The target is a PqqD family protein from Acidobacteriota.

Target sequence: MHEPRLVPQKDIVYTDFQGTGGILVDLNTKQYYQLNETGSIIWRSLENGSSVGDIVSEIKRIYEVSDEHAQASVEKLLSTLESKKLLQRSSS

Starting minibinder: SERARRALEEAEEAPVKHFLERKEEFEALFGDGKELAQVALVKVTPENKPVLERYREALLAYRASQ

Predicted complex (target, then binder):
């Protein structure tokens, strides 16, 4: 059995602010969350089924930061999104 | 569902405009760049409440029509 993949919760809707970030709408809790540009890139990648490794590689390429910095930033955002119940683990 | 889709697209314009107009305030809340990726809870205010509620209602209507 492999580790479950992180994907958006079913009732979370993303709206993009023309590439400058976006907003997540939680239809169940009536809460709203802003994402900065990098956060939006990560969220959209998760919607598209990208692995954490692919996301880290994309962030490294866009921002020209070290492997360690990109990894830490992605992992921290994912942990925060999970703690707010905006993500779920997809293991079937 | 086409009607609900068009209503959703129209309802998205207001929140997009609202947050783009406040881009500098938005960026300041996310700090000086030490944290590349950030998420923050949106505080609902009398100014943004009608925009956010109409948008949420349009999303619900769209989902119900599928």
């Amino acid at each position: 059995m492999h580790e479950p993949r992180l994907v958006p919760q079913k009732d979370i809707v993303y709206t993009d602010f023309q590439g400058t970030g976006g907003i997540l709408v939680d239809l169940n809790t009536k809460q709203y969350y802003q994402l900065n540009e990098t956060g939006s890139i990560i969220w959209r990648s998760l919607e598209n089924g990208s692995s954490v490794g692919d996301i880290v590689s994309e962030i490294k390429r866009i921002y020209e930061v070290s492997d360690e910095h990109a990894q830490a930033s992605v992992e921290k955002l994912l942990s925060t999104l999970e703690s707010k119940k905006l993500l779920q683990r997809s293991s079937s | 569902s086409e009607r609900a889709r068009r209503a959703l697209e129209e309802a998205e314009e207001a929140p997009v405009k609202h947050f783009l107009e406040r881009k500098e305030e938005f960026e300041a809340l996310f700090g000086d760049g030490k944290e590349l990726a950030q998420v923050a809870l949106v505080k609902v205010t009398p100014e943004n409440k009608p925009v956010l509620e109409r948008y949420r209602e349009a999303l619900l209507a769209y989902r119900a029509s599928q």

All structures and binding effects described here were computed, and none has been tested experimentally.

## Trial 1: Positions 26, 55 and 59

Changing the binder's F to Y at position 26, Y to H at position 55 and L to I at position 59 greatly improved predicted binding. Y26 still lay against target Q34 and added a backbone hydrogen bond to it. H55 kept the hydrogen bond to target T15 but lost V25, while I59 covered target V13, V25 and L27 as leucine had. No change could be credited alone, and all three entered the incumbent.

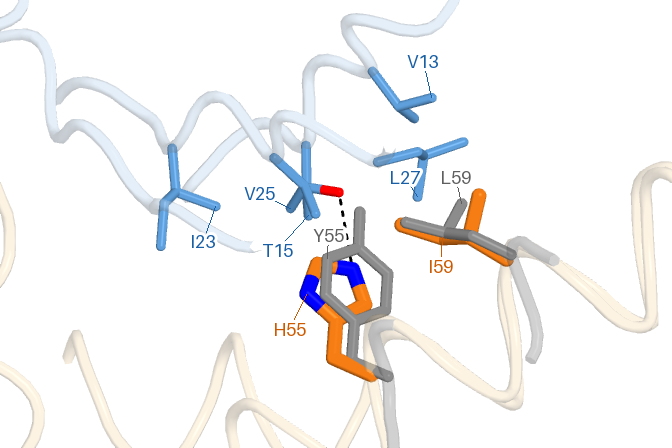
L to I at position 59 and Y to H at position 55, with old side chains gray, new ones orange and target residues, including V13, T15, V25 and L27, blue. Each close-up shows one of several predicted models, with close polar atoms joined by dashes; the text follows the consensus of the predictions, so the two can differ.

## Trial 2: Positions 26 and 40

With Y to N at position 26 and A to T at position 40, the design ranked worse than the incumbent and was dropped. T40 preserved the backbone pairing with target Q34, but N26 lost its backbone hydrogen bond to that residue. Removing the ring may have loosened the first helix's seating.

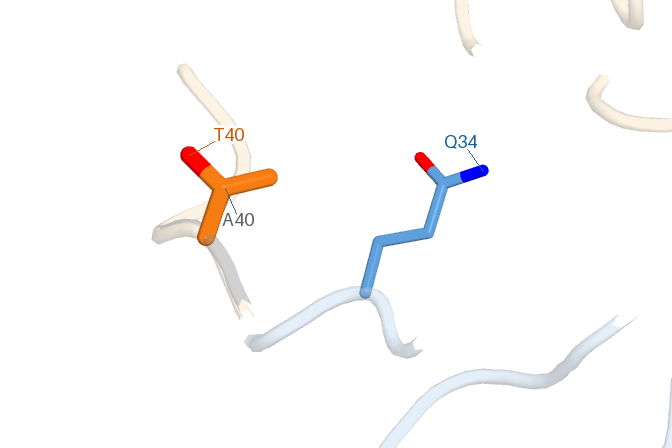
A to T at position 40, beside target Q34.

## Trial 3: Positions 23 and 35

K to Q at position 23 and E to Q at position 35 left predicted binding essentially unchanged, so the incumbent stayed. Either residue at 23 only grazed target T20. Q35 still touched target K76 without the salt bridge, suggesting that this charge pair contributed little.

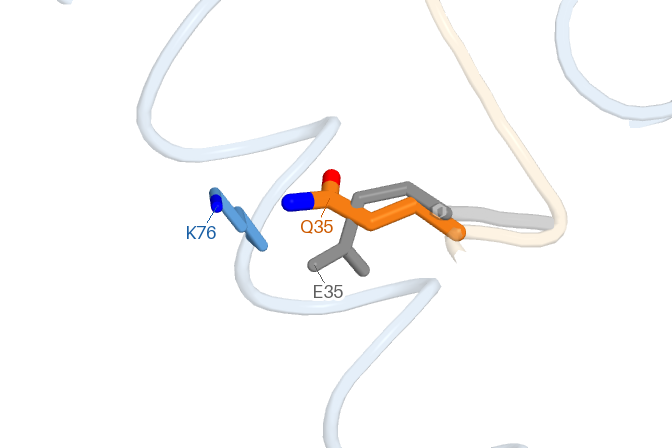
E to Q at position 35, beside target K76.

## Trial 4: Positions 26 and 53

Y to H at position 26 with E to I at position 53 gave a poorer predicted binder, which was not kept. H26 hydrogen-bonded to target Q34 through its side chain, where Y26 had used its backbone. Position 53 stayed at the fringe of target Y32, so isoleucine probably buried little of its hydrophobic surface. Either change could have been responsible.

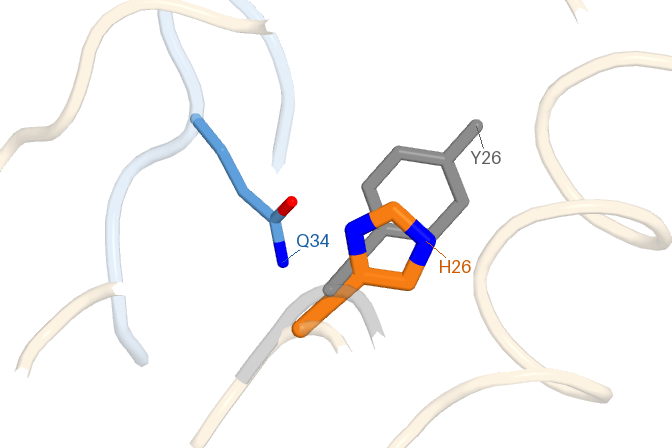
Y to H at position 26, next to target Q34.

## Trial 5: Position 19

On its own, F to S at position 19 sharply reduced predicted binding. The phenyl ring had rested on target F17 and I23, whereas serine reached only F17. Binder L20 also lost target Q18, and Y26 lost its hydrogen bond to target Q34. F19, which was retained, seemed to anchor much of the first helix through this hydrophobic patch.

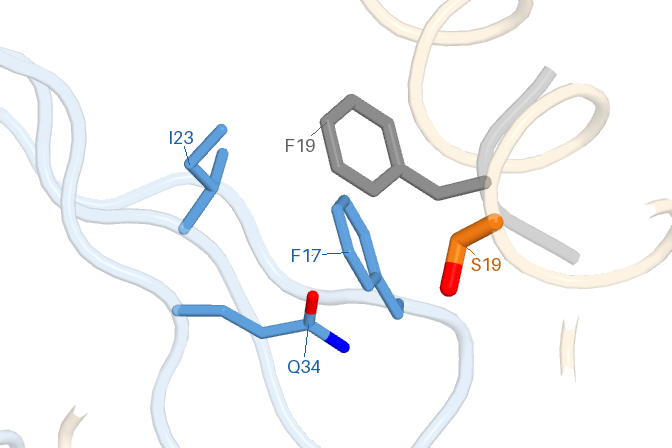
F to S at position 19, with target F17, I23 and Q34.

## Trial 6: Positions 12 and 55

E to R at position 12 and H back to Y at position 55 improved predicted binding, and both were carried forward. R12 touched target T15 as glutamate had. Y55 kept the hydrogen bond to T15 and regained target V25, while binder R56 recovered its bond to the backbone of target L27. The larger ring plausibly fitted better, though its effect was not isolated.

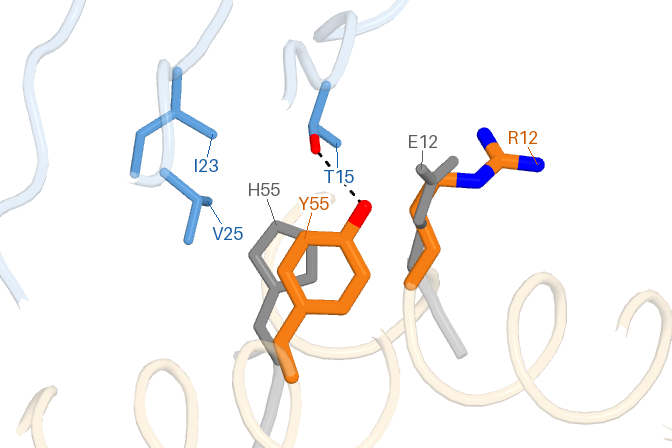
H to Y at position 55 and E to R at position 12, with target T15, I23 and V25.

## Trial 7: Positions 23, 29 and 60

Predicted binding was about the same after K to Q at position 23, L to N at position 29 and L to Y at position 60, and none was adopted. Q23 remained peripheral, N29 gained a hydrogen bond to target Q34, and Y60 bonded to the backbone of target L27 as binder R56 let go of it. New hydrogen bonds may yield little when they replace bonds to water or another residue.

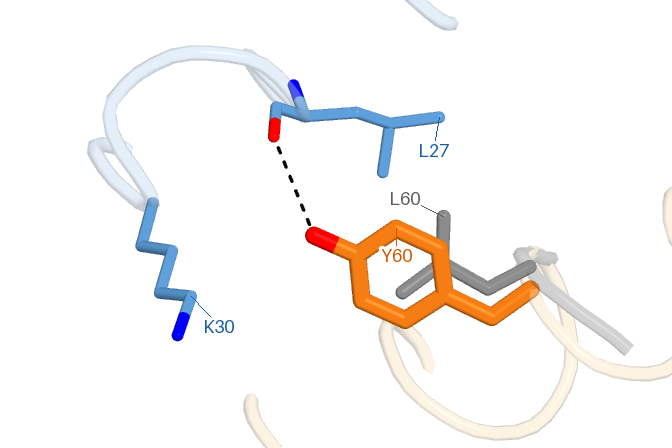
L to Y at position 60, near target L27 and K30.

## Trial 8: Positions 12, 19 and 40

The combination of R to P at position 12, F to M at position 19 and A to K at position 40 ranked far worse and was discarded. P12 lost target T15, and M19 had no lasting hold on target F17 or I23, although K40 maintained the backbone pairing. Losing the aromatic anchor and putting proline in a helix were both likely costs.

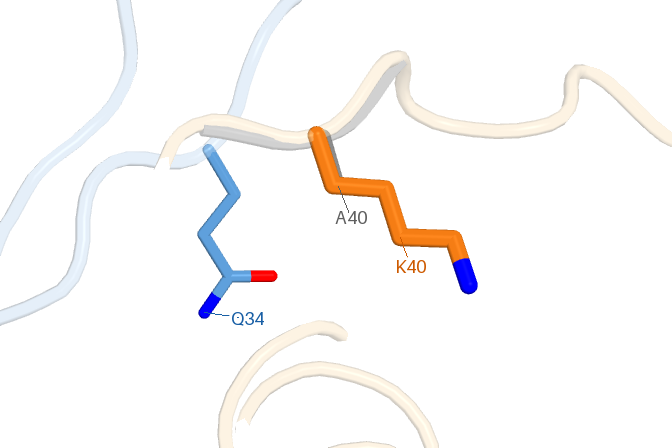
A to K at position 40, beside target Q34.

## Trial 9: Positions 19 and 39

F to W at position 19 and V to G at position 39 were together predicted to impair binding, leaving the incumbent in place. W19 retained target F17 and I23 and added a hydrogen bond to Q34. G39 made a backbone hydrogen bond to target Y33 but vacated the pocket formed by Y33, L35, L77, T80 and L81. That lost hydrophobic packing was the likelier cause.

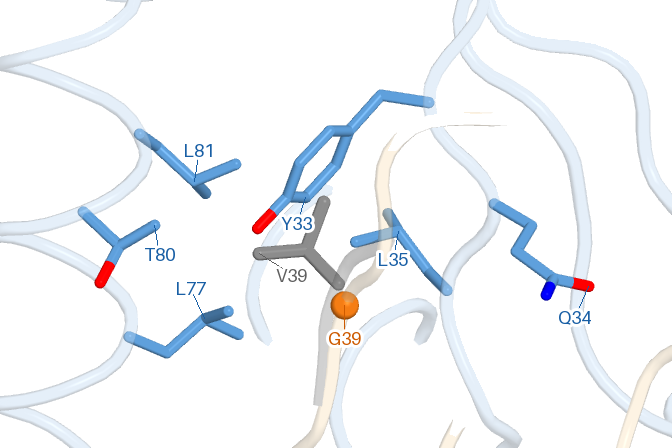
V to G at position 39, among target Y33, L35, L77, T80 and L81.

## Trial 10: Position 41

L to I at position 41 made no appreciable difference to predicted binding, and leucine stayed. Isoleucine held on to target Y33 while losing Q31, so the Q31 contact appeared dispensable.

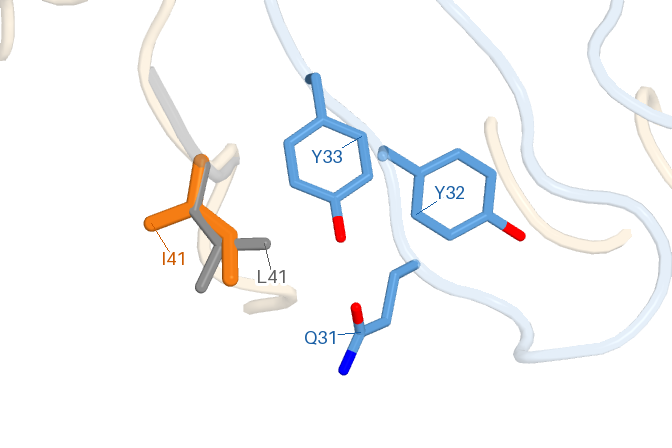
L to I at position 41, with target Q31, Y32 and Y33.

## Trial 11: Positions 36, 39 and 56

A weaker binder was expected from L to D at position 36, V to I at position 39 and R to F at position 56, so all were set aside. L36 had nestled against target Y63, V65, H69 and S73, with backbone hydrogen bonds to N36 and T38. Aspartate gave up all of these and took over binder E35's salt bridge to target K76. I39 lost target L81, and F56 traded a hydrogen bond to target L27 for contact with Y32. The rearranged loop around position 36 looked most costly, but was not tested separately.

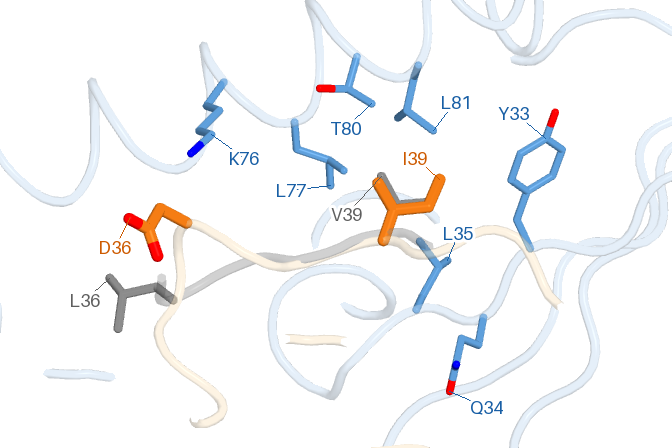
V to I at position 39 and L to D at position 36, with target Y33, L35, K76, L77 and L81.

## Trial 12: Positions 53 and 63

E to P at position 53 with R to H at position 63 ranked far worse and was rejected. The variant could not be placed reliably on the target, so its contacts were unknown. In the incumbent, R63 had formed a salt bridge with target D11, bonded to the backbone of K10 and touched L27. Shorter, mostly neutral histidine might not replace that, and proline might have disrupted the second helix.

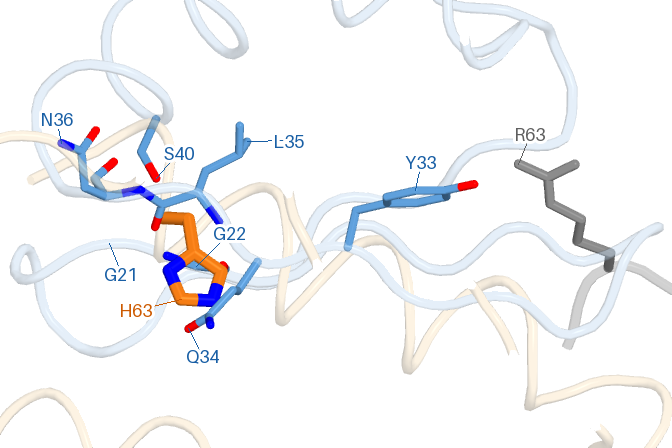
R to H at position 63, with the variant superimposed on the incumbent's pose and target Y33, Q34, L35 and N36 among the residues drawn.

## Trial 13: Positions 26, 30 and 59

Predicted binding fell steeply with Y to H at position 26, F to Q at position 30 and I to M at position 59, and the incumbent stood. F30 had covered target Q34, L35 and N36, but Q30 made no stable contact, and binder L29 took up that surface. H26 lost the hydrogen bond to target Q34, and M59 lost target V25. Replacing two nearby large aromatics probably contributed.

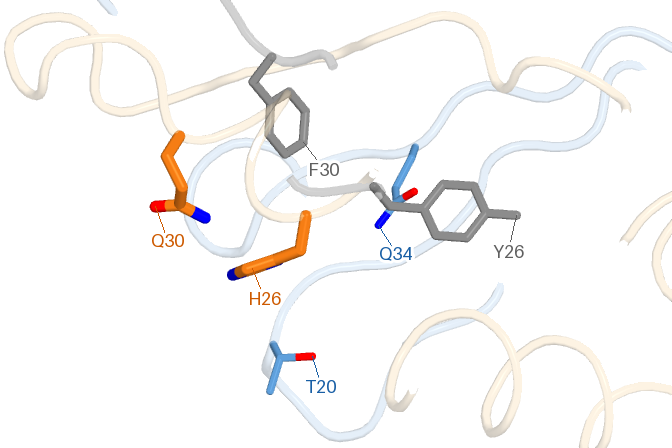
F to Q at position 30 and Y to H at position 26 near target T20 and Q34, with the old binder superimposed on the new pose.

## Trial 14: Position 19

F to Y at position 19 reduced predicted binding, so phenylalanine remained. Y19 kept target F17 but lost I23, and binder L20 slipped off F17. The added hydroxyl may have shifted the ring to avoid burying a polar group on a hydrophobic surface.

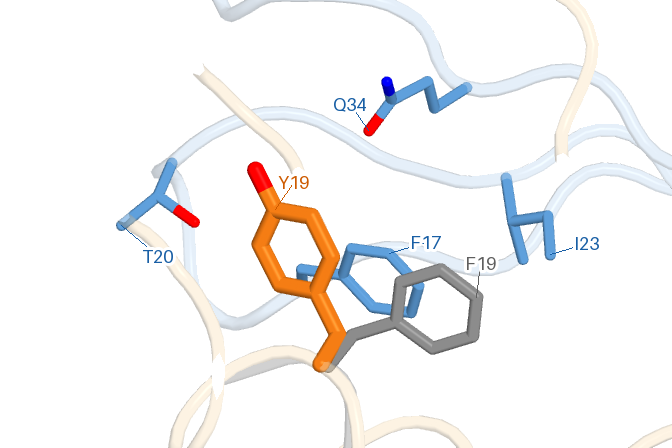
F to Y at position 19, with target F17, T20, I23 and Q34.

## Trial 15: Positions 38 and 59

Q to H at position 38 and I to W at position 59 produced a much poorer predicted binder, and neither was kept. H38 reproduced glutamine's contacts with target N36, including the backbone hydrogen bonds. W59 touched target V13 and L27 but lost V25. Tryptophan may have been too bulky, although these modest contact changes did not explain so large a drop.

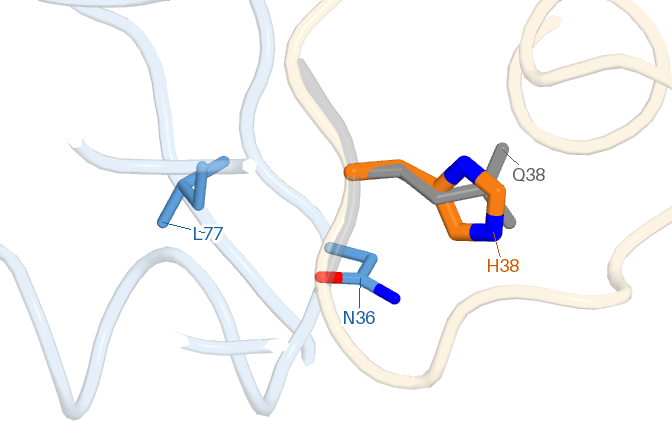
Q to H at position 38, with target N36 and L77.

## Trial 16: Position 15

P to V at position 15 was predicted to improve binding and joined the incumbent. Proline had only brushed target F17, and valine brushed both F17 and I23. Such light contacts explained little. Valine restores the backbone NH that proline lacks, so it may have steadied the helix carrying binder F19.

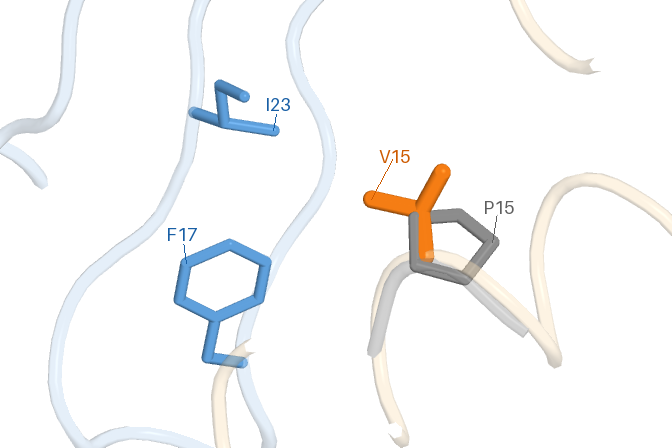
P to V at position 15, near target F17 and I23.

## Trial 17: Positions 15, 39 and 40

V to W at position 15, V to F at position 39 and A to N at position 40 greatly reduced predicted binding and were not adopted. Yet contacts grew: W15 lay on target T15, F17 and I23, F39 extended to target K84 and L86, and N40 leaned on target Q34. The contacts did not account for the loss, though the larger side chains may have strained the fit.

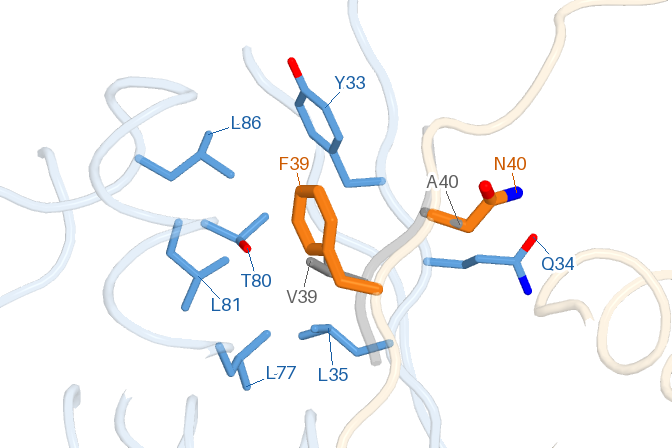
V to F at position 39 and A to N at position 40, with target Y33, Q34, L35, L81 and L86.

## The resulting design

The best design came from trial 16 and ranked far better than the start. It carried E to R at position 12, P to V at position 15, F to Y at position 26 and L to I at position 59.

Final sequence: SERARRALEEAREAVVKHFLERKEEYEALFGDGKELAQVALVKVTPENKPVLERYREAILAYRASQ

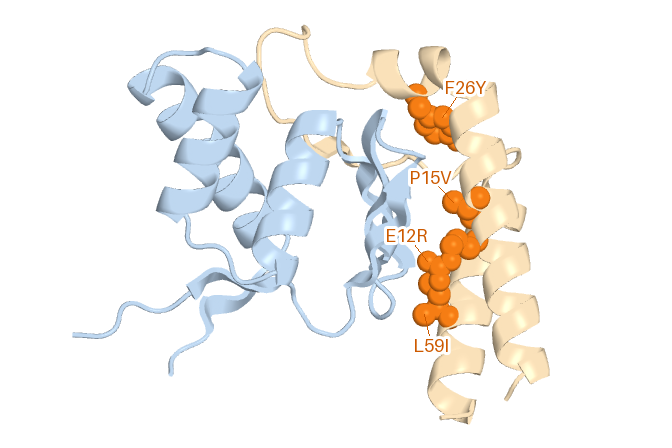
The final complex, with the target pale blue, the binder pale orange and side chains that differ from the start as orange spheres.

## What this target wants

The predictions favored a binder whose backbone at positions 38, 40 and 42 paired with target N36, Q34 and Y32. Around that pairing, moderately sized hydrophobic residues did best: V39 in the pocket between target Y33 and L77, and L36 against target V65 and H69. Alanine remained at 40, though its alternatives were tested only alongside other changes.

Along the binder's first helix and the following loop, the clearest preferences were F19 on target F17 and I23, and valine over proline at 15. The best designs also held the aromatics Y26 and F30 at target Q34. On the second helix they had Y55 on target T15 and V25, compact I59 on target V13 and L27, and positively charged R63 opposite target D11.

The predictions argued against serine or tyrosine at 19. Less certainly, because the changes came in groups, they disfavored new prolines in the helices, polar residues at 30 and 36, asparagine or histidine at 26, glycine at 39, and large aromatics at 15, 39 and 59. Extra contacts or hydrogen bonds alone did not reliably improve predicted binding.